Client: The target is a 4-fold beta flower domain-containing protein from Gammaproteobacteria.

Target sequence: MKSVMSLDFYDMQHKPIAYTDDDEHLYAYCGRPLAYFHEGSVYSYPGLHLGFIANGYIRDNNGHIVLRTPESGGGSMKMWLLPPPPKGPKQMRYLKCRRRPKFYALMRLFQSKIPGDEFFS

Starting nanobody, numbered sequentially along the chain: EVQLVESGGGLVQPGRSLTLSCAASGFSIVFYTMGWYRQAPGKQRELVAAIFADSTNYADSVKGRFTISRDNAKNSIYLQMNSLRPEDTALYYCARFDPEDPNIEYNYWGQGTQVTVSS

Predicted starting complex, target first:
């Protein structure tokens, strides 16, 4: 029994780009599936690692923000957001090629940014 | 509306165990860093444990004694507290936060659940 919320993602020009309403797949508003999520990562359906999703941001493999949610940064961007278009009917998804590529650079960076004494004290 | 509801606190003797629970609503915990903070009287609120995806981290004072976990299907996180000490006495808060954002006022907090460890 899973709680499912809709999340809308906006580019840095405040345009609505994509959404998820199942915590698993990223959709264009026309209904076309774009990518899927796994353990904080964003994958293409053939399994290519595209980037990361965490804490209101989708980032590319270099760690740069590509998309953000309305609540990111404390919600400061909400007043500038363009309204999203209506969601079209969802189109057929490709089968996921589930791989867990070793992206040690960002994974290590993420873990190293939660240091023990400085972060927890 | 984001809500975090803690439960499981109580009065226990030193050396005993408690499990705290936090049920989240209004958002999915899947993509967010979740954690437990605590605040003892007269002290600052401090982060105790954090979890995101398959990564966890702990304050040095609780390492080896406390374990954070999550259950995405129940949209909940937990704190298993073993070998409790009197200095663990505090109001424990569930939180959603961004560890890369220093602005603590953007965190979401529960109401807290009291843990009291005394003879």
């Amino acid at each position: 029994m899973k709680s499912v919320m809709s999340l809308d993602f906006y580019d840095m020009q405040h345009k609505p780009i994509a959404y998820t309403d199942d915590d698993e797949h990223l959709y264009a508003y026309c209904g076309r599936p774009l990518a899927y999520f796994h353990e904080g990562s964003v994958y293409s359906y053939p399994g290519l690692h595209l980037g990361f999703i965490a804490n209101g941001y989708i980032r590319d493999n270099n760690g740069h923000i590509v998309l953000r949610t309305p609540e990111s940064g404390g919600g400061s961007m909400k007043m500038w957001l363009l309204p999203p278009p209506p969601k079209g009917p969802k189109q057929m998804r490709y089968l996921k090629c589930r791989r867990r590529p070793k992206f040690y650079a960002l994974m290590r960076l993420f873990q190293s940014k939660i240091p023990g004494d400085e972060f927890f004290s | 509306e984001v809500q975090l509801v803690e439960s499981g606190g109580g009065l226990v003797q030193p050396g005993r165990s408690l499990t705290l629970s936090c049920a989240a609503s209004g958002f999915s915990i899947v993509f967010y860093t979740m954690g437990w903070y605590r605040q003892a009287p007269g002290k600052q609120r401090e982060l105790v444990a954090a979890i995101f995806a398959d990564s966890t981290n702990y304050a040095d004072s609780v390492k080896g004694r406390f374990t954070i976990s999550r259950d995405n299907a129940k949209n909940s996180i937990y704190l298993q507290m073993n070998s409790l000490r009197p200095e663990d006495t505090a109001l424990y808060y569930c939180a959603r936060f961004d560890p890369e954002d220093p602005n603590i006022e953007y965190n979401y907090w529960g109401q807290g659940t009291q843990v009291t460890v005394s003879s």

Consultant: All the structures and binding outcomes we discuss are computed predictions, not measurements.

Client: The first candidate combines T33Y, D54G and Y106D, one in each CDR loop. How does it fare?

Consultant: It is predicted to bind worse, so the starting nanobody remains the baseline. Originally, binder Thr33 hydrogen-bonds to target Asn55, including through the backbone. Binder Asp54 grazes target Glu39, and binder Tyr106 rests against target Gly73 and Gly74. The variant cannot be placed reliably, so its contacts are unknown and no single substitution can be blamed.

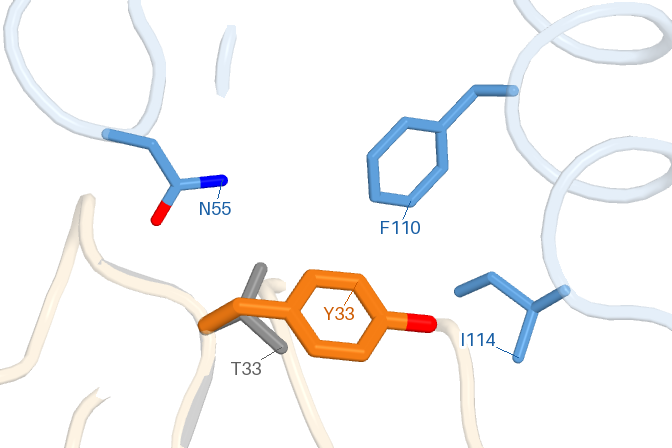
T33Y overlaid on the baseline pose, with the old side chain gray, the new one orange, and target Asn55, Phe110 and Ile114 blue. Each close-up shows one of several predicted models, with close polar atoms joined by dashes; only those that persist from model to model count as bonds in the text.

Client: What about M34L, in CDR1?

Consultant: That is predicted to be beneficial, and it enters the baseline. Neither methionine nor leucine keeps steady contact with the target, but the binder shifts position. This side chain usually points into a nanobody's core, so branched leucine may adjust how the neighbouring loop is presented. The contacts themselves do not explain the gain.

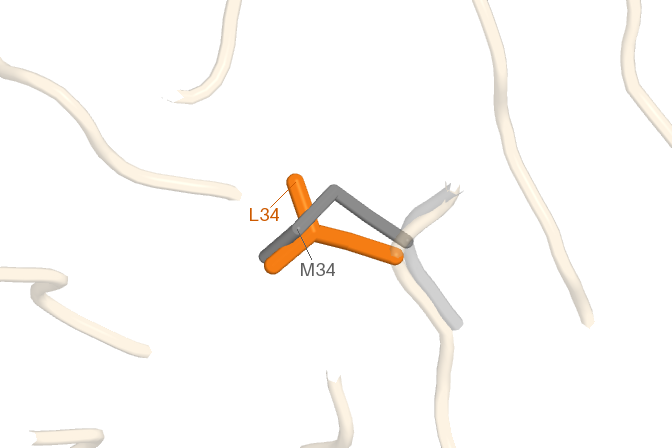
M34L in the binder, with no target residue near enough to draw.

Client: With Leu34 in place, what do T33Y, D54G and Y106D do?

Consultant: They are predicted to impair binding severely, and are dropped. In this baseline, binder Asp54 lies near target Glu39, so glycine could in principle relieve repulsion between two acids. But the candidate also replaces the threonine bonded to target Asn55 and the tyrosine against the target's glycine pair, and again no dependable arrangement emerges.

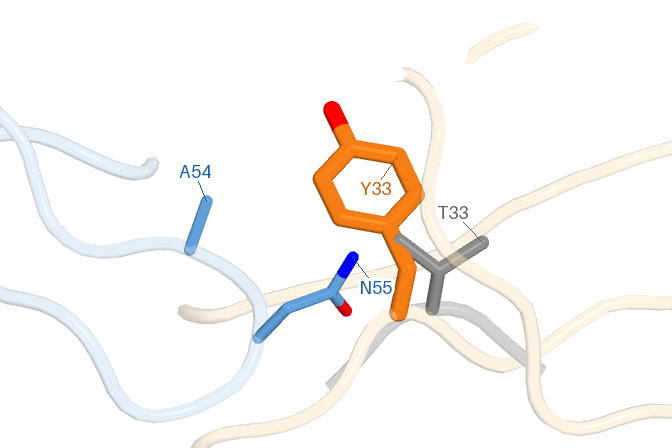
T33Y beside target Ala54 and Asn55.

Client: And F31L in CDR1, together with I104P and Y106D in CDR3?

Consultant: This candidate is predicted to bind better, and all three substitutions carry forward. Like the phenylalanine before it, binder Leu31 nestles against target Asp23, Phe37 and Ile53 and shares a backbone hydrogen bond with target Asn55. Binder position 104 has no steady contact either way, while Asp106 keeps target Gly74 and gives up Gly73. Leucine may fit the largely hydrophobic patch more comfortably, though this candidate alone cannot assign credit.

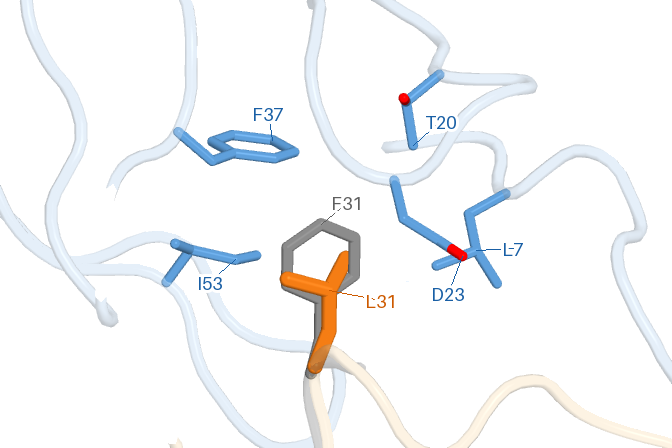
F31L among target Leu7, Thr20, Asp23, Phe37 and Ile53.

Client: What happens with T33Y alone?

Consultant: It is predicted to be harmful, so Thr33 stays. Tyrosine keeps the backbone hydrogen bond to target Asn55 and leans on target Ala54, but loses threonine's other hydrogen bond to Asn55. The binder also shifts: its Asp54 meets target Glu39, its Phe97 gains a backbone hydrogen bond to Asn55, and its Asp106 leaves target Gly74. The new contacts apparently do not make up for a small hydroxyl-bearing residue beside the asparagine.

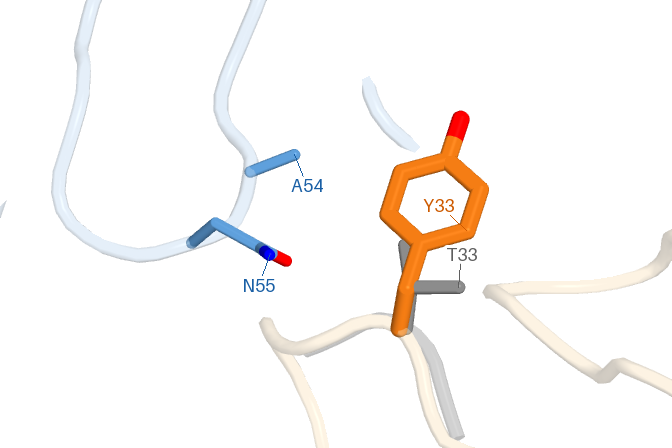
T33Y with target Ala54 and Asn55.

Client: Suppose L31F restores the original phenylalanine.

Consultant: The reversal is predicted to be strongly deleterious, and the baseline keeps Leu31. Both residues touch target Asp23, Phe37 and Ile53 and make the backbone bond to Asn55, so the contact partners do not explain the difference. The comparison does isolate a preference for leucine, perhaps because it fits this surface more easily than a larger, rigid ring.

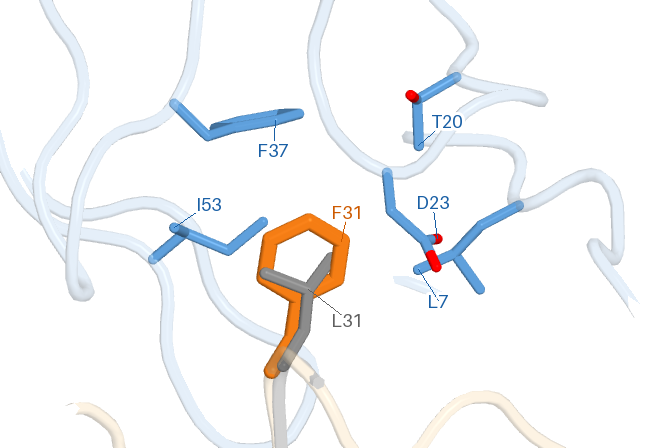
L31F among target Leu7, Thr20, Asp23, Phe37 and Ile53.

Client: How does T33P do?

Consultant: It is predicted to bind far worse and is set aside. Where threonine hydrogen-bonds to target Asn55, the proline variant has no trustworthy placement at all. Proline lacks both a backbone NH and a hydroxyl, and it restricts loop geometry, any of which could disrupt that pairing.

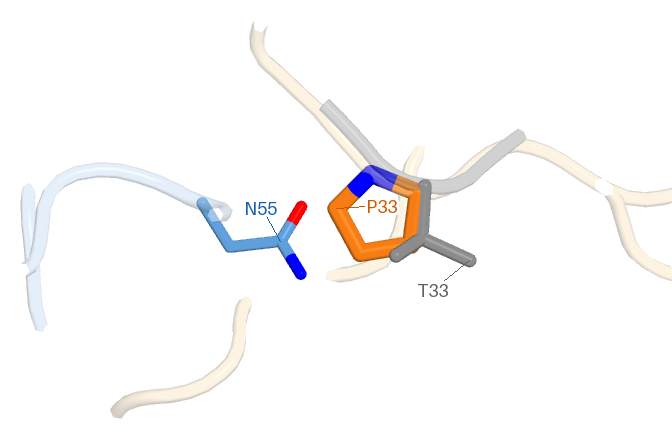
T33P overlaid on the baseline pose, next to target Asn55.

Client: What does N57Y do in CDR2?

Consultant: It is predicted to improve binding and joins the baseline. Binder position 57 makes no lasting contact with the target as either asparagine or tyrosine. Nearby, binder Asp54 now sits against target Glu39. That hints at an indirect adjustment of CDR2, but bringing two acids together is not obviously favorable, so the cause remains unclear.

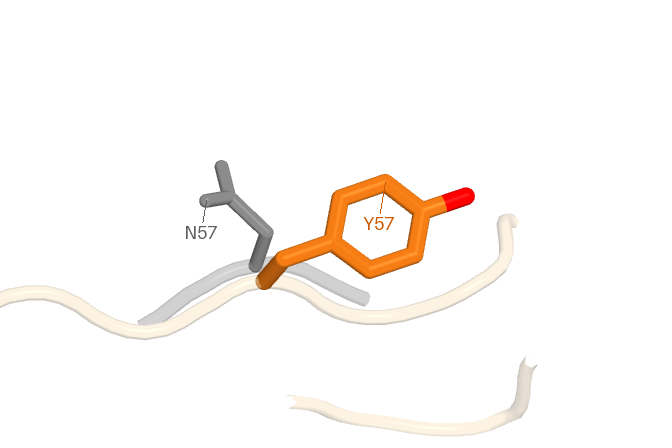
N57Y in the binder, with no target residue close enough to show.

Client: How does L31F fare on this new baseline?

Consultant: Phenylalanine is again predicted to impair binding, so leucine is retained. The ring keeps leucine's contacts and also reaches target Leu7, while binder Asp54 loses its packing against target Glu39. Touching more of the hydrophobic patch does not necessarily mean fitting it better.

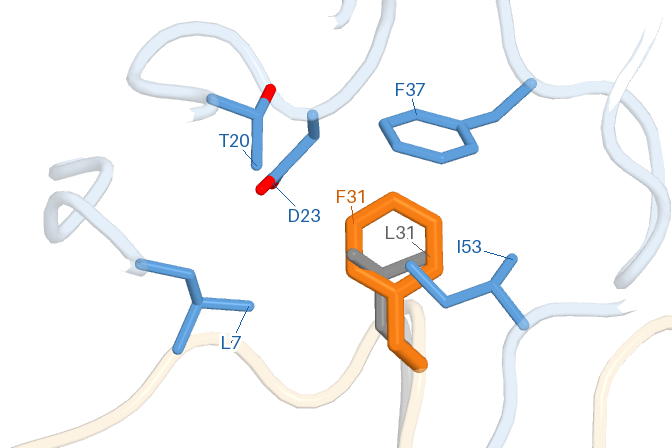
L31F surrounded by target Leu7, Thr20, Asp23, Phe37 and Ile53.

Client: And D98G, in CDR3?

Consultant: That is predicted to be very harmful, and Asp98 stays. The aspartate lies against target Asn55, which glycine only brushes. The binder shifts, and although its Pro99 gains contact with target Ser72, its Glu100 leaves target Met107 and its Asp106 leaves target Gly74. Removing the side chain and adding backbone flexibility plausibly unsettles much of CDR3.

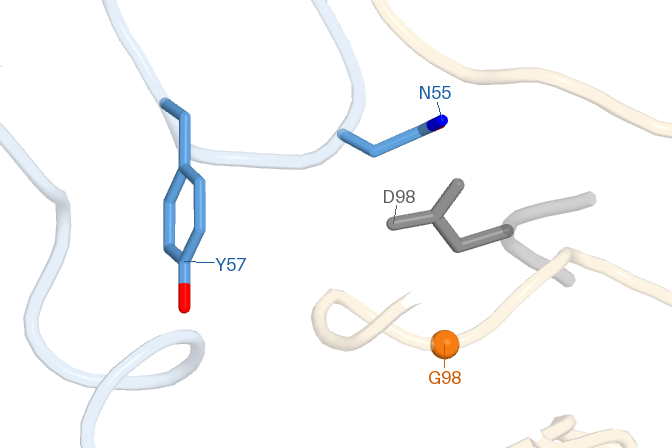
D98G near target Asn55 and Tyr57.

Client: What comes of F27Y, V30T and L31F together in CDR1?

Consultant: The candidate is predicted to bind much worse, leaving the baseline unchanged. Binder residue 27 only skims target Met5 with either ring. Binder Thr30 keeps valine's contact with target Asp23 and adds a hydrogen bond to it. Binder Phe31 has the same partners as leucine, and Asp54 again loses its packing against target Glu39. L31F is the natural suspect given its showing alone, but the other two are not cleared.

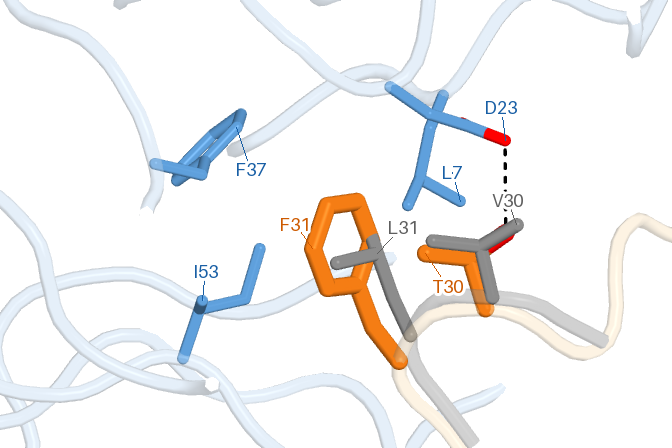
L31F and V30T with target Leu7, Asp23, Phe37 and Ile53.

Client: How about Y32D and T33Q in CDR1, with P102L in CDR3?

Consultant: Together they are predicted to be highly deleterious, and none is kept. In the baseline, binder Tyr32 presses against target Asn55 and Thr33 hydrogen-bonds to it, while Pro102 has no steady partner. The variant's position is too uncertain to read contacts from. Swapping a ring for a charge and lengthening the polar residue beside it may disturb the fit around Asn55, though the effects cannot be separated.

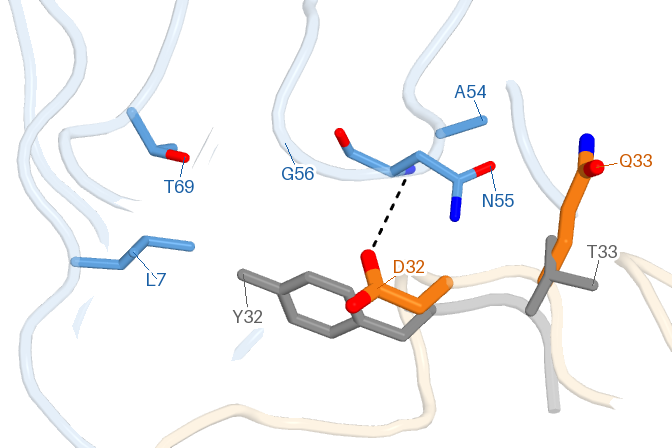
Y32D and T33Q with target Leu7, Ala54, Asn55, Gly56 and Thr69.

Client: What is the outcome for S28Y, in CDR1?

Consultant: This single substitution is predicted to impair binding greatly, so Ser28 remains. Serine hydrogen-bonds to target Asp23, whereas the tyrosine variant finds no convincing position. Tyrosine also has a hydroxyl, but carries it at the end of a bulky ring, probably too far out to serve the same carboxylate.

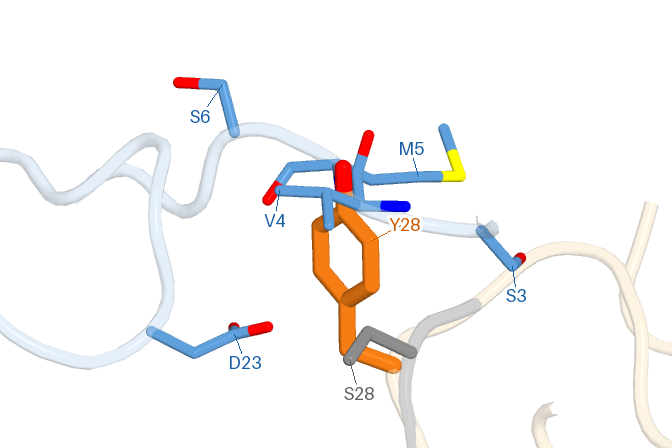
S28Y overlaid on the baseline pose, with target Ser3, Val4, Met5, Ser6 and Asp23.

Client: What if L31Y accompanies D101T and P102V in CDR3?

Consultant: That combination is predicted to bind far worse and is not adopted. Baseline Leu31 occupies the patch formed by target Asp23, Phe37 and Ile53. Binder Asp101 only grazes target Gly73 and Gly74, and Pro102 has no steady contact. The variant yields no reliable complex. A poorly fitting ring at position 31 would agree with the phenylalanine results, but the CDR3 changes could also contribute.

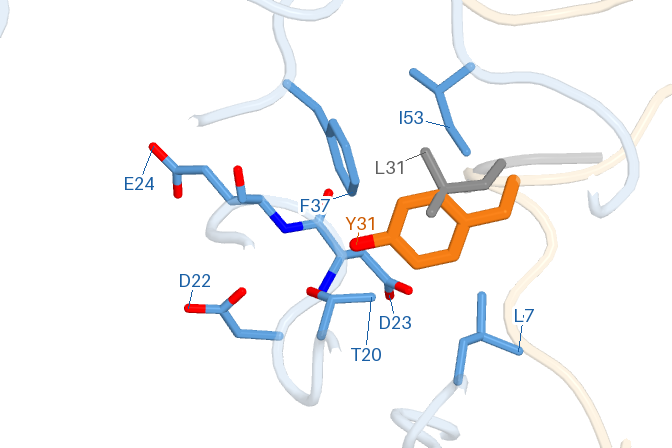
L31Y overlaid on the baseline pose, with target residues including Leu7, Asp23, Phe37 and Ile53.

Client: And T33L?

Consultant: Leucine here is predicted to be severely harmful, and the baseline keeps threonine. No dependable placement replaces the one in which Thr33 bonds to target Asn55. Leucine's side chain is larger and cannot hydrogen-bond. Taken with tyrosine, proline and, less directly, glutamine, this suggests that the position needs both small size and a well-placed polar group.

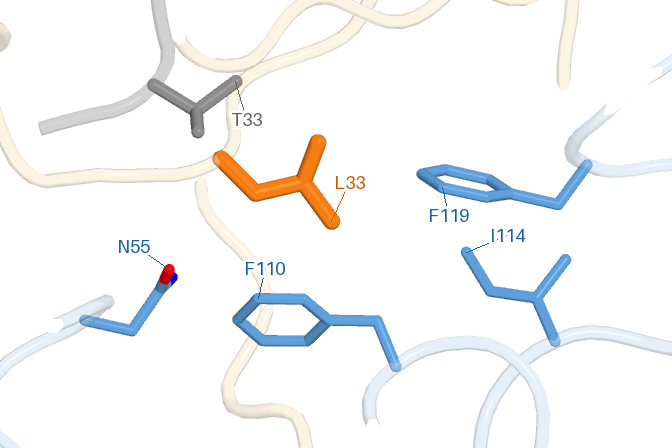
T33L with target Asn55, Phe110, Ile114 and Phe119.

Client: What about V30H in CDR1, with E100Y and P102E in CDR3?

Consultant: They are predicted to be strongly deleterious, and the baseline stands. Beforehand, binder Val30 touches target Asp23, binder Glu100 lies along target Met107, and Pro102 has no regular partner. Afterwards, the binding arrangement is unresolved. The two new rings may crowd their sites, or losing proline may loosen CDR3, but none of these changes is isolated.

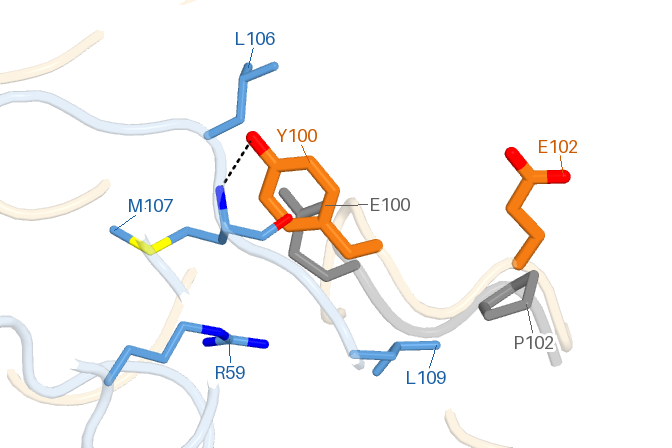
E100Y and P102E with target Arg59, Leu106, Met107 and Leu109.

Client: Which design is best overall?

Consultant: The one carrying F31L, M34L, N57Y, I104P and Y106D. It is predicted to bind far better than the starting nanobody, and its interface is modelled with confidence.

Its sequence is: EVQLVESGGGLVQPGRSLTLSCAASGFSIVLYTLGWYRQAPGKQRELVAAIFADSTYYADSVKGRFTISRDNAKNSIYLQMNSLRPEDTALYYCARFDPEDPNPEDNYWGQGTQVTVSS

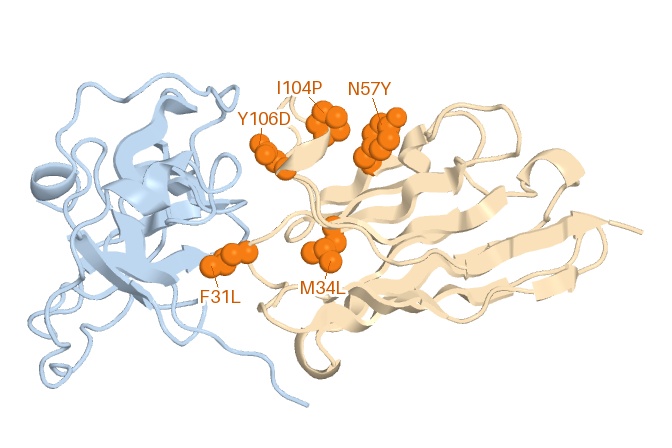
The whole final complex, with the target pale blue, the binder pale orange, and side chains that differ from the start as orange spheres.

Client: So what does this target want from a binder?

Consultant: The predictions favor an interface built around target Asn55. Binder Leu31 pairs with its backbone, Thr33 hydrogen-bonds to it, and Tyr32 and Asp98 lie against it. Next to this, they favor aliphatic leucine at binder position 31 over target Phe37 and Ile53, and a small hydrogen-bond donor, Ser28, for target Asp23, with binder Val30 alongside.

Further contacts surround that centre. Binder Phe52 covers target Gly40 and Ala54, binder Ala53 and Asp54 meet target Glu39, binder Glu100 reaches target Met107, and binder Asp106 touches target Gly74, though no candidate tests these individually. Binder Leu34 and Tyr57 are each predicted to be helpful without steady contact, so positions beside the interface deserve attention too.

The predictions argue against aromatic rings at binder positions 28 and 31, larger residues or proline at 33, and glycine at 98. They favor compact side chains that preserve the existing hydrogen bonds, even where a bigger residue would touch more of the target.